Minibinder substitutions against a YCII-related domain

The target is a bacterial YCII-related domain-containing protein.

Target sequence: MKTVVIGESSGASMETIMSIYPRHKAVLDKYIESGEVIGVGPFADRGNMAIFKTRAAAEQFVKEDPFILEGMVKSFVIRDWMDEMLPG

Starting binder sequence: PSRRLRELLAEMRRLAREIARKVKERAGEATPAQLKEYVDLKDALDFVLDYFENVIDDTEREAEEAVRFGRKAIRIIG

Predicted starting complex, target first:
């Protein structure tokens, strides 16, 4: 099982997003280094997704992420994903 | 993508390369705090360039904002 955070963009200016990005990266890097985040990135048509090993990590992340706390993410949902790893 | 958007993407790529070079050039004389600021500016532009290369819903306005950020970053780094 994985836990996904799916966010919707608030439409903040790119300048504002870029100014906040280093603080967002510093938070995200903690989860990358611990191995708790598995994948992260924007959707091609808007919004973003982050995939965590545990719900606890996802819930902690949303309390810390400057993009969420400062309103670059308009809204988000946290969903448990009963994933199946397929052979390559 | 429009001709204008393609031109802005090309400018962002040039700015990203120039910023990376300047960060490398200034690393030996920068304080830890200055180096962090330079790396943060580089990372922010690299993030946005990667976004524009992969996202369908780009706008020229957003690309212009990113180019302004990159030019300001070069002035900050020197």
């Amino acid at each position: 099982m994985k836990t996904v955070v799916i966010g919707e963009s608030s439409g903040a200016s790119m300048e504002t997003i870029m100014s906040i990005y280093p603080r967002h990266k510093a938070v995200l890097d903690k989860y990358i280094e611990s191995g708790e985040v598995i994948g992260v990135g924007p959707f091609a048509d808007r919004g973003n997704m982050a995939i965590f090993k545990t719900r606890a990590a996802a819930e902690q992340f949303v309390k810390e992420d400057p993009f969420i706390l400062e309103g670059m993410v308009k809204s988000f949902v946290i969903r448990d994903w009963m994933d199946e790893m397929l052979p390559g | 993508p429009s001709r204008r958007l393609r031109e802005l993407l090309a400018e962002m790529r040039r700015l990203a390369r120039e910023i990376a070079r300047k960060v490398k050039e200034r690393a030996g004389e920068a304080t830890p705090a200055q180096l962090k600021e330079y790396v943060d500016l580089k990372d922010a532009l690299d993030f946005v360039l990667d976004y524009f290369e992969n996202v369908i819903d780009d706008t020229e306005r957003e690309a212009e904002e990113a180019v302004r950020f990159g030019r300001k970053a070069i002035r900050i780094i020197g």

All structures and effects on binding described here are computed predictions, and none has been measured.

1. A44T, in binder helix 2, makes the design far more likely to bind, by the model. Threonine lies against target M18 and Y21, as alanine does, while neighbouring binder L45 loses contact with M18. The partners at position 44 are unchanged, so a snugger fit of the slightly larger, branched side chain is only an inference. This candidate becomes the running best.

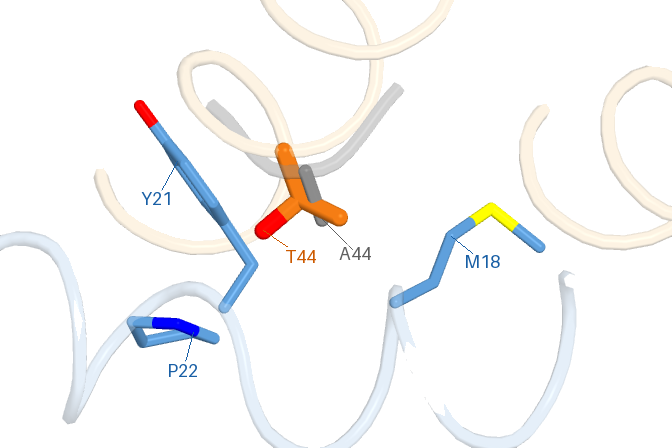
Binder A44T beside target M18, Y21 and P22, with the old side chain gray, the new one orange and the target residues blue. These views use one predicted model apiece and draw its polar contacts as dashes; the text follows the consensus of the predictions, so the two can differ.

2. F52L, also in helix 2, is expected to help and is carried forward. Phenylalanine rests on target M14, whereas leucine only grazes it. Binder I56 gains contact with target D45, but binder V55 leaves target P42, binder D57 loses a backbone hydrogen bond to target R46, and binder E65 approaches the like-charged target E15. These mixed changes do not explain the gain.

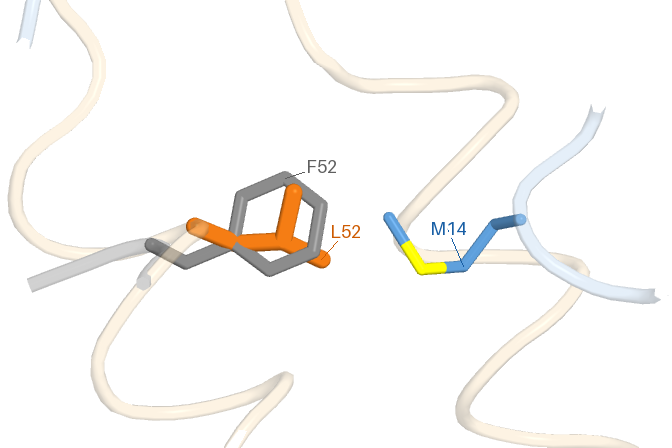
Binder F52L beside target M14.

3. With V48A in helix 2, the candidate underperforms the running best by a wide margin in silico. Valine touches target M14 and M18, and the alanine variant cannot be placed reliably on the target. Removing two methyl groups may leave too little hydrophobic contact in this sequence context. The substitution is set aside.

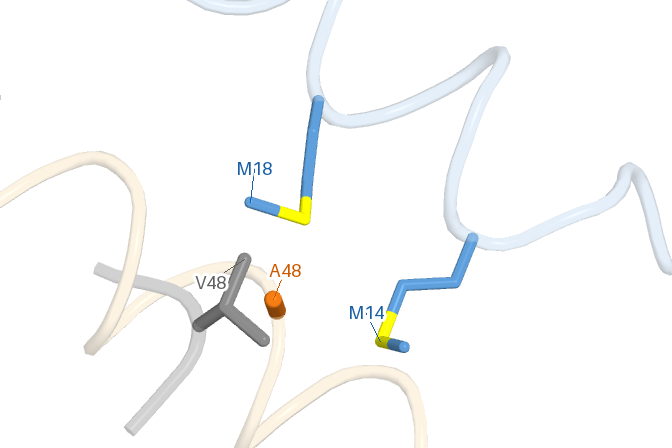
Binder V48A with target M14 and M18.

4. T44A, which restores the starting residue, is predicted to destabilize the complex greatly. Alanine still reaches target M18 and Y21, but binder Y51 loses contact with target M14. Binder E65 moves away from the like charge of target E15, evidently without making up the loss. Threonine thus beats alanine with either phenylalanine or leucine at position 52, and T44 stays.

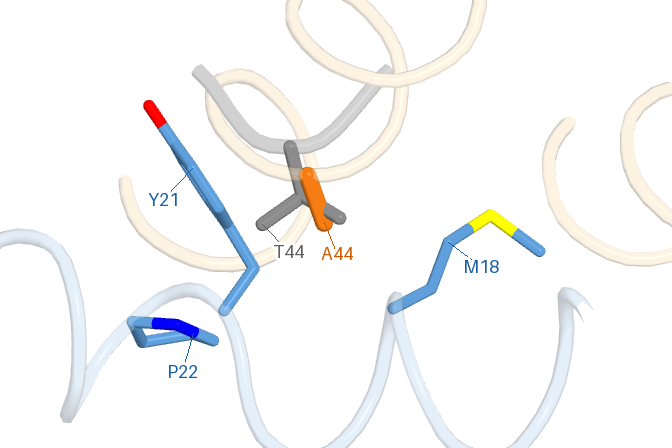
Binder T44A with target M18, Y21 and P22.

5. E65N, in helix 3, is expected to hurt badly. Glutamate touches target M14 and hydrogen-bonds to the backbone of M14 and E15, while asparagine yields no dependable complex. Those target residues begin a helix, where exposed backbone NH groups typically favor a negative charge. A neutral amide probably serves this site less well, even though it removes the repulsion from E15. E65 is retained.

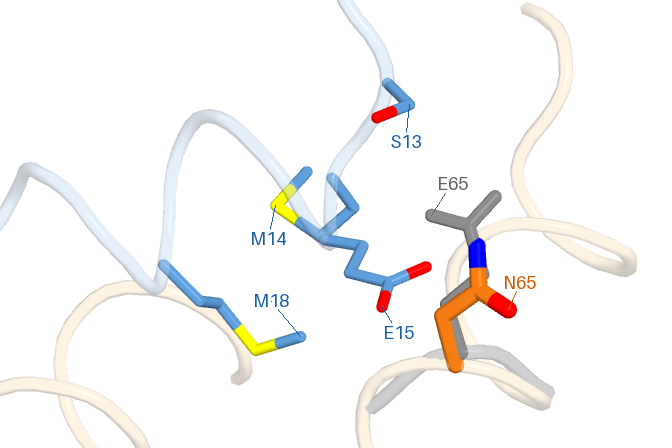
Binder E65N near target S13, M14, E15 and M18.

6. F47Y, in helix 2, leaves the design much less likely to bind, by the model. Phenylalanine sits against target Y21, and the placement of the tyrosine variant is uncertain. The only addition is a hydroxyl, which may lack room or a hydrogen-bonding partner here. The running best keeps F47.

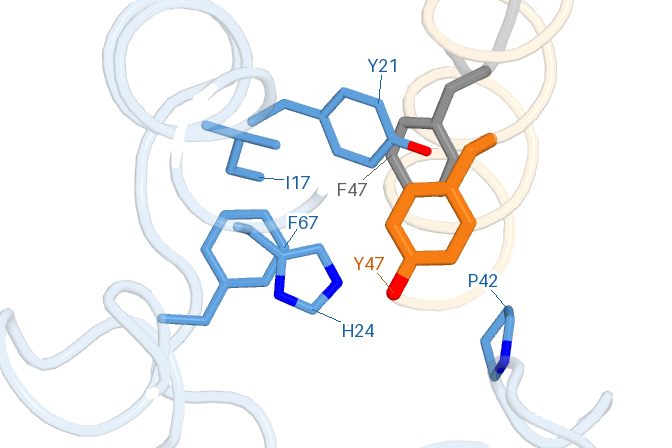
Binder F47Y among target I17, Y21, H24, P42 and F67.

7. T44L underperforms severely in silico and is dropped. Threonine fits against target M18 and Y21, but with leucine the model finds no convincing arrangement. Greater hydrophobicity is apparently not enough, and the longer side chain may crowd a spot where helix 2 runs close to the target.

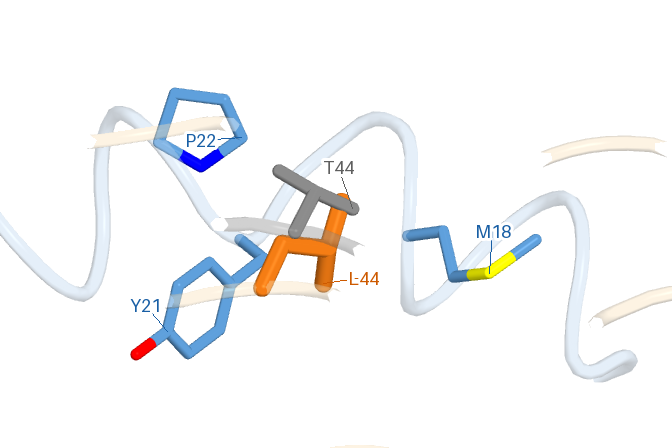
Binder T44L beside target M18, Y21 and P22.

8. T44Q is predicted to be strongly destabilizing to the complex. No trustworthy structure shows what replaces the threonine contacts with target M18 and Y21. Polar glutamine and nonpolar leucine both fare poorly, as does the smaller alanine, which suggests that position 44 selects narrowly for size and shape. The running best is unchanged.

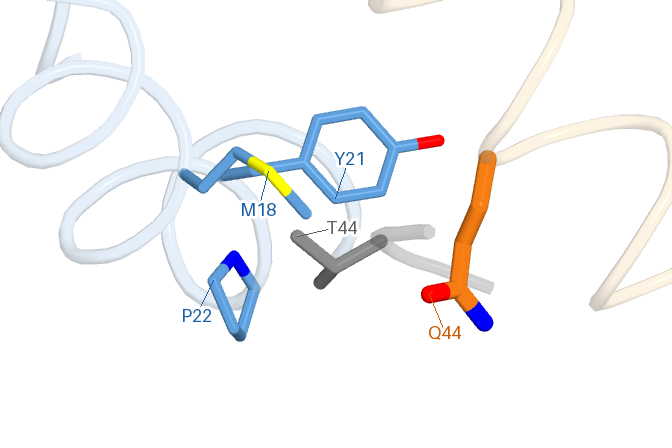
Binder T44Q near target M18, Y21 and P22.

9. V48A in helix 2, together with V55L in the following loop, outperforms the running best in silico. Binder A48 keeps contact with target M18 but gives up M14, while L55 settles against target A44 and R46, which valine only brushes. Binder F47 gains target I17, and binder A66 gains target M18. The hydrogen bond from binder Y51 to target R46 disappears, as does the contact of binder I56 with target D45. Since V48A alone does so poorly in candidate 3, leucine appears to compensate, perhaps through its longer reach. V55L is untested alone, so whether A48 adds anything is unknown. Both substitutions are carried forward.

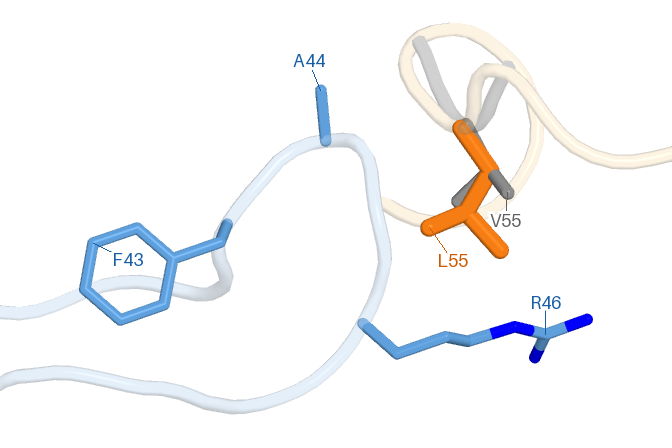
Binder V55L with target F43, A44 and R46.

10. D58A, in the same loop, is predicted to stabilize the complex and joins the running best. Both aspartate and alanine make only glancing contact with target R46. Elsewhere, binder D57 regains its backbone hydrogen bond to R46, binder L52 closes onto target M14, and binder E65 no longer sits near the charge of target E15. The benefit is probably indirect, arising from a better seated loop.

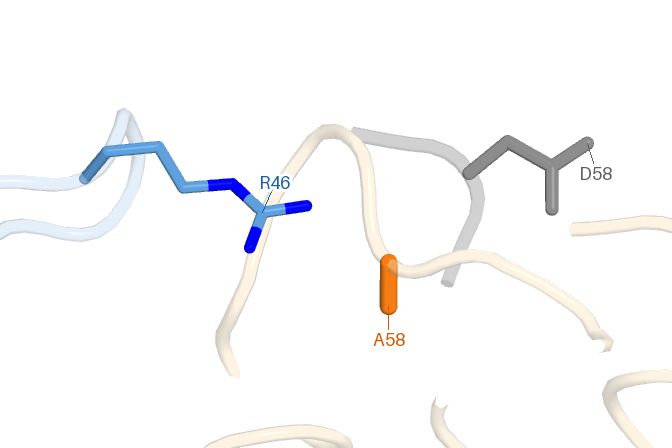
Binder D58A beside target R46.

11. By the model, F47L makes binding far less likely. The phenylalanine ring now spans target I17 and Y21, and the leucine variant has no well-defined position on the target. Leucine is hydrophobic but lacks a broad, flat face. Taken with F47Y, this suggests a site suited to an unsubstituted aromatic ring, and F47 remains.

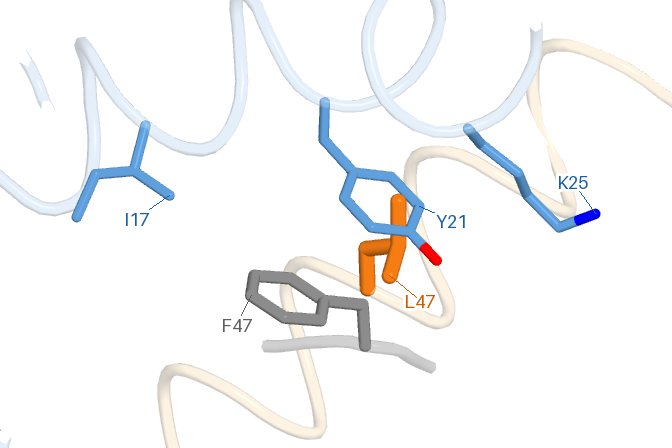
Binder F47L, laid onto the earlier design's pose, with target I17, Y21 and K25.

12. The loop substitution D57G performs about level with the running best in silico. Aspartate forms both a salt bridge and a backbone hydrogen bond with target R46, and glycine keeps only the latter. The salt bridge therefore seems to add little, as is common for charge pairs exposed to water. With no clear gain, D57 stays.

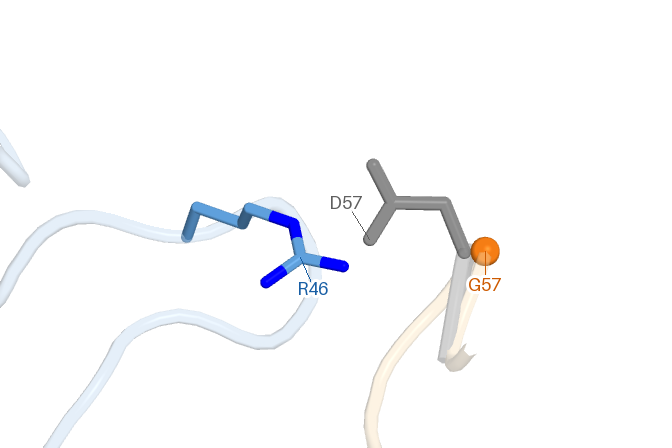
Binder D57G beside target R46.

13. E65M is expected to hurt greatly and is not kept. The resulting complex is too uncertain for its contacts to be read. Methionine could in principle lie against target M14, but it cannot reproduce the carboxylate's hydrogen bonds to the backbone of target M14 and E15. As with asparagine, loss of the acidic group is the likely cause.

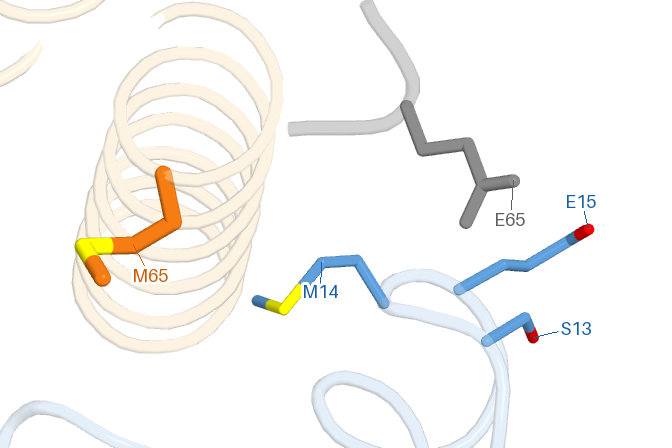
Binder E65M, overlaid on the earlier design's pose, with target S13, M14 and E15.

14. Combining D43V in helix 2 with D57W in the loop gives a candidate that underperforms heavily in silico. In the running best, D43 lies against target K25 and D57 pairs with target R46, whereas the variant has no reliable bound structure. Both substitutions replace an acid with a hydrophobic group beside a positive target residue. Candidate 12 argues against the lost salt bridge as the sole cause, but the effects of valine and the bulky tryptophan cannot be separated. Neither is adopted.

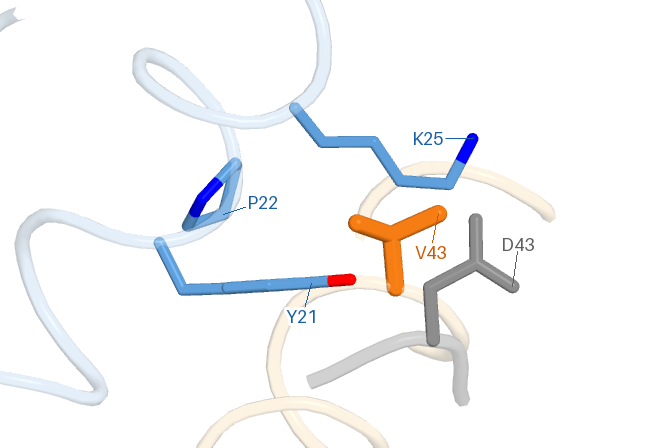
Binder D43V, laid onto the earlier design's pose, with target Y21, P22 and K25.

15. E65D leaves the design about as likely to bind as before, by the model. The shorter aspartate touches target M14 and E15 and keeps the hydrogen bond to the E15 backbone, though it loses the one to M14. Asparagine has nearly the same shape yet does very poorly in an earlier background, pointing to negative charge as the important feature. The running best retains E65.

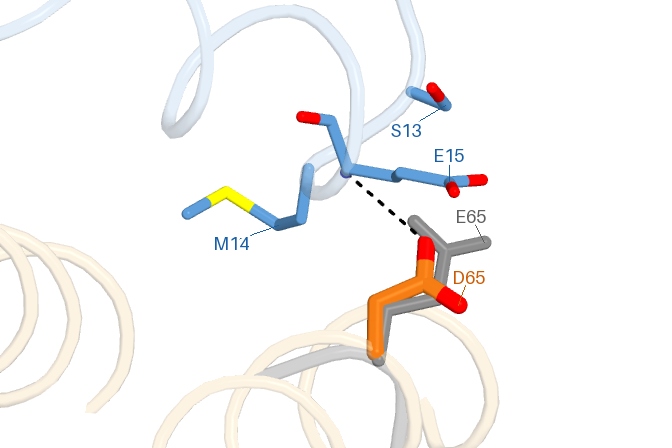
Binder E65D near target S13, M14 and E15.

16. E65R and A66M, adjacent in helix 3, are together predicted to destabilize the complex severely. Beforehand, E65 bonds to the backbone of target M14 and E15 and A66 touches target M18; afterwards, the model cannot settle on a bound arrangement. Arginine brings a positive charge to a site that seems to prefer an acid, and methionine may crowd M18. Either or both could be responsible, and the pair is discarded.

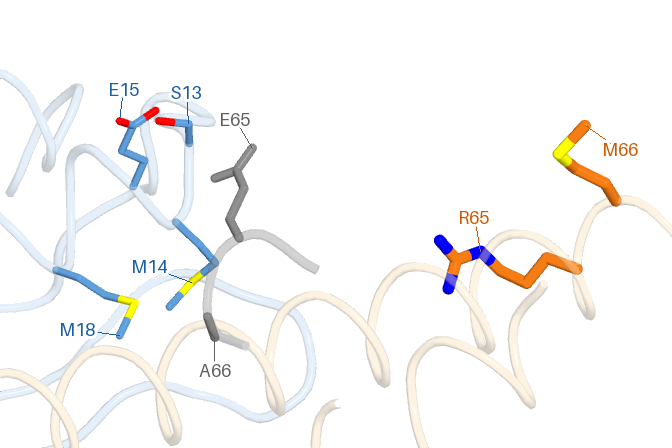
Binder E65R and A66M, overlaid on the earlier design's pose, with target S13, M14, E15 and M18.

The best design overall is candidate 10, which carries A44T, V48A, F52L, V55L and D58A. It far outperforms the starting design in silico, and its interface is predicted with confidence.

Final binder sequence: PSRRLRELLAEMRRLAREIARKVKERAGEATPAQLKEYVDLKDTLDFALDYLENLIDATEREAEEAVRFGRKAIRIIG

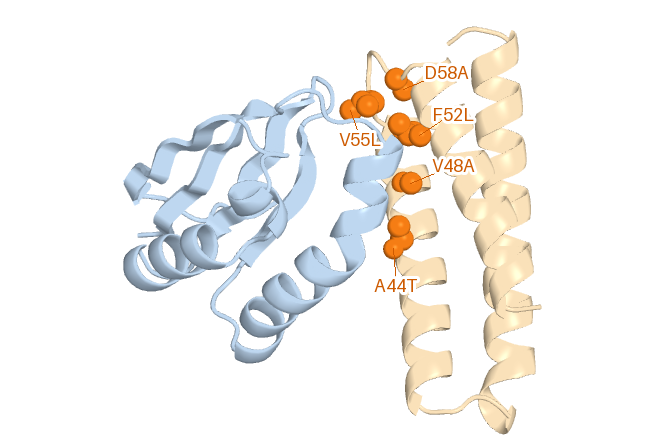
The whole final complex, with the target pale blue, the binder pale orange and the side chains that differ from the start as orange spheres.

The predictions favor a binder that covers the hydrophobic patch formed by target M14, I17, M18 and Y21 with closely fitted side chains. Binder position 44 does best with threonine, against M18 and Y21, and position 47 with phenylalanine, against I17 and Y21. Binder A48, Y51, L52, A66 and F69 complete the cover over the two methionines, with alanine at 48 favored only alongside leucine at 55.

At the edges of this patch, the model prefers glutamate or aspartate at binder position 65, to accept hydrogen bonds from the start of the target helix. In the binder loop it favors leucine at 55 against target R46 and alanine at 58. The backbones of binder I56 and D57 bond to target A44 and R46, respectively, while the D57 salt bridge appears dispensable.

The predictions argue against alanine, leucine or glutamine at binder position 44, tyrosine or leucine at 47, shrinking position 48 on its own, and removing the acid at 65. They also disfavor D43V with D57W and E65R with A66M, each judged only as a pair.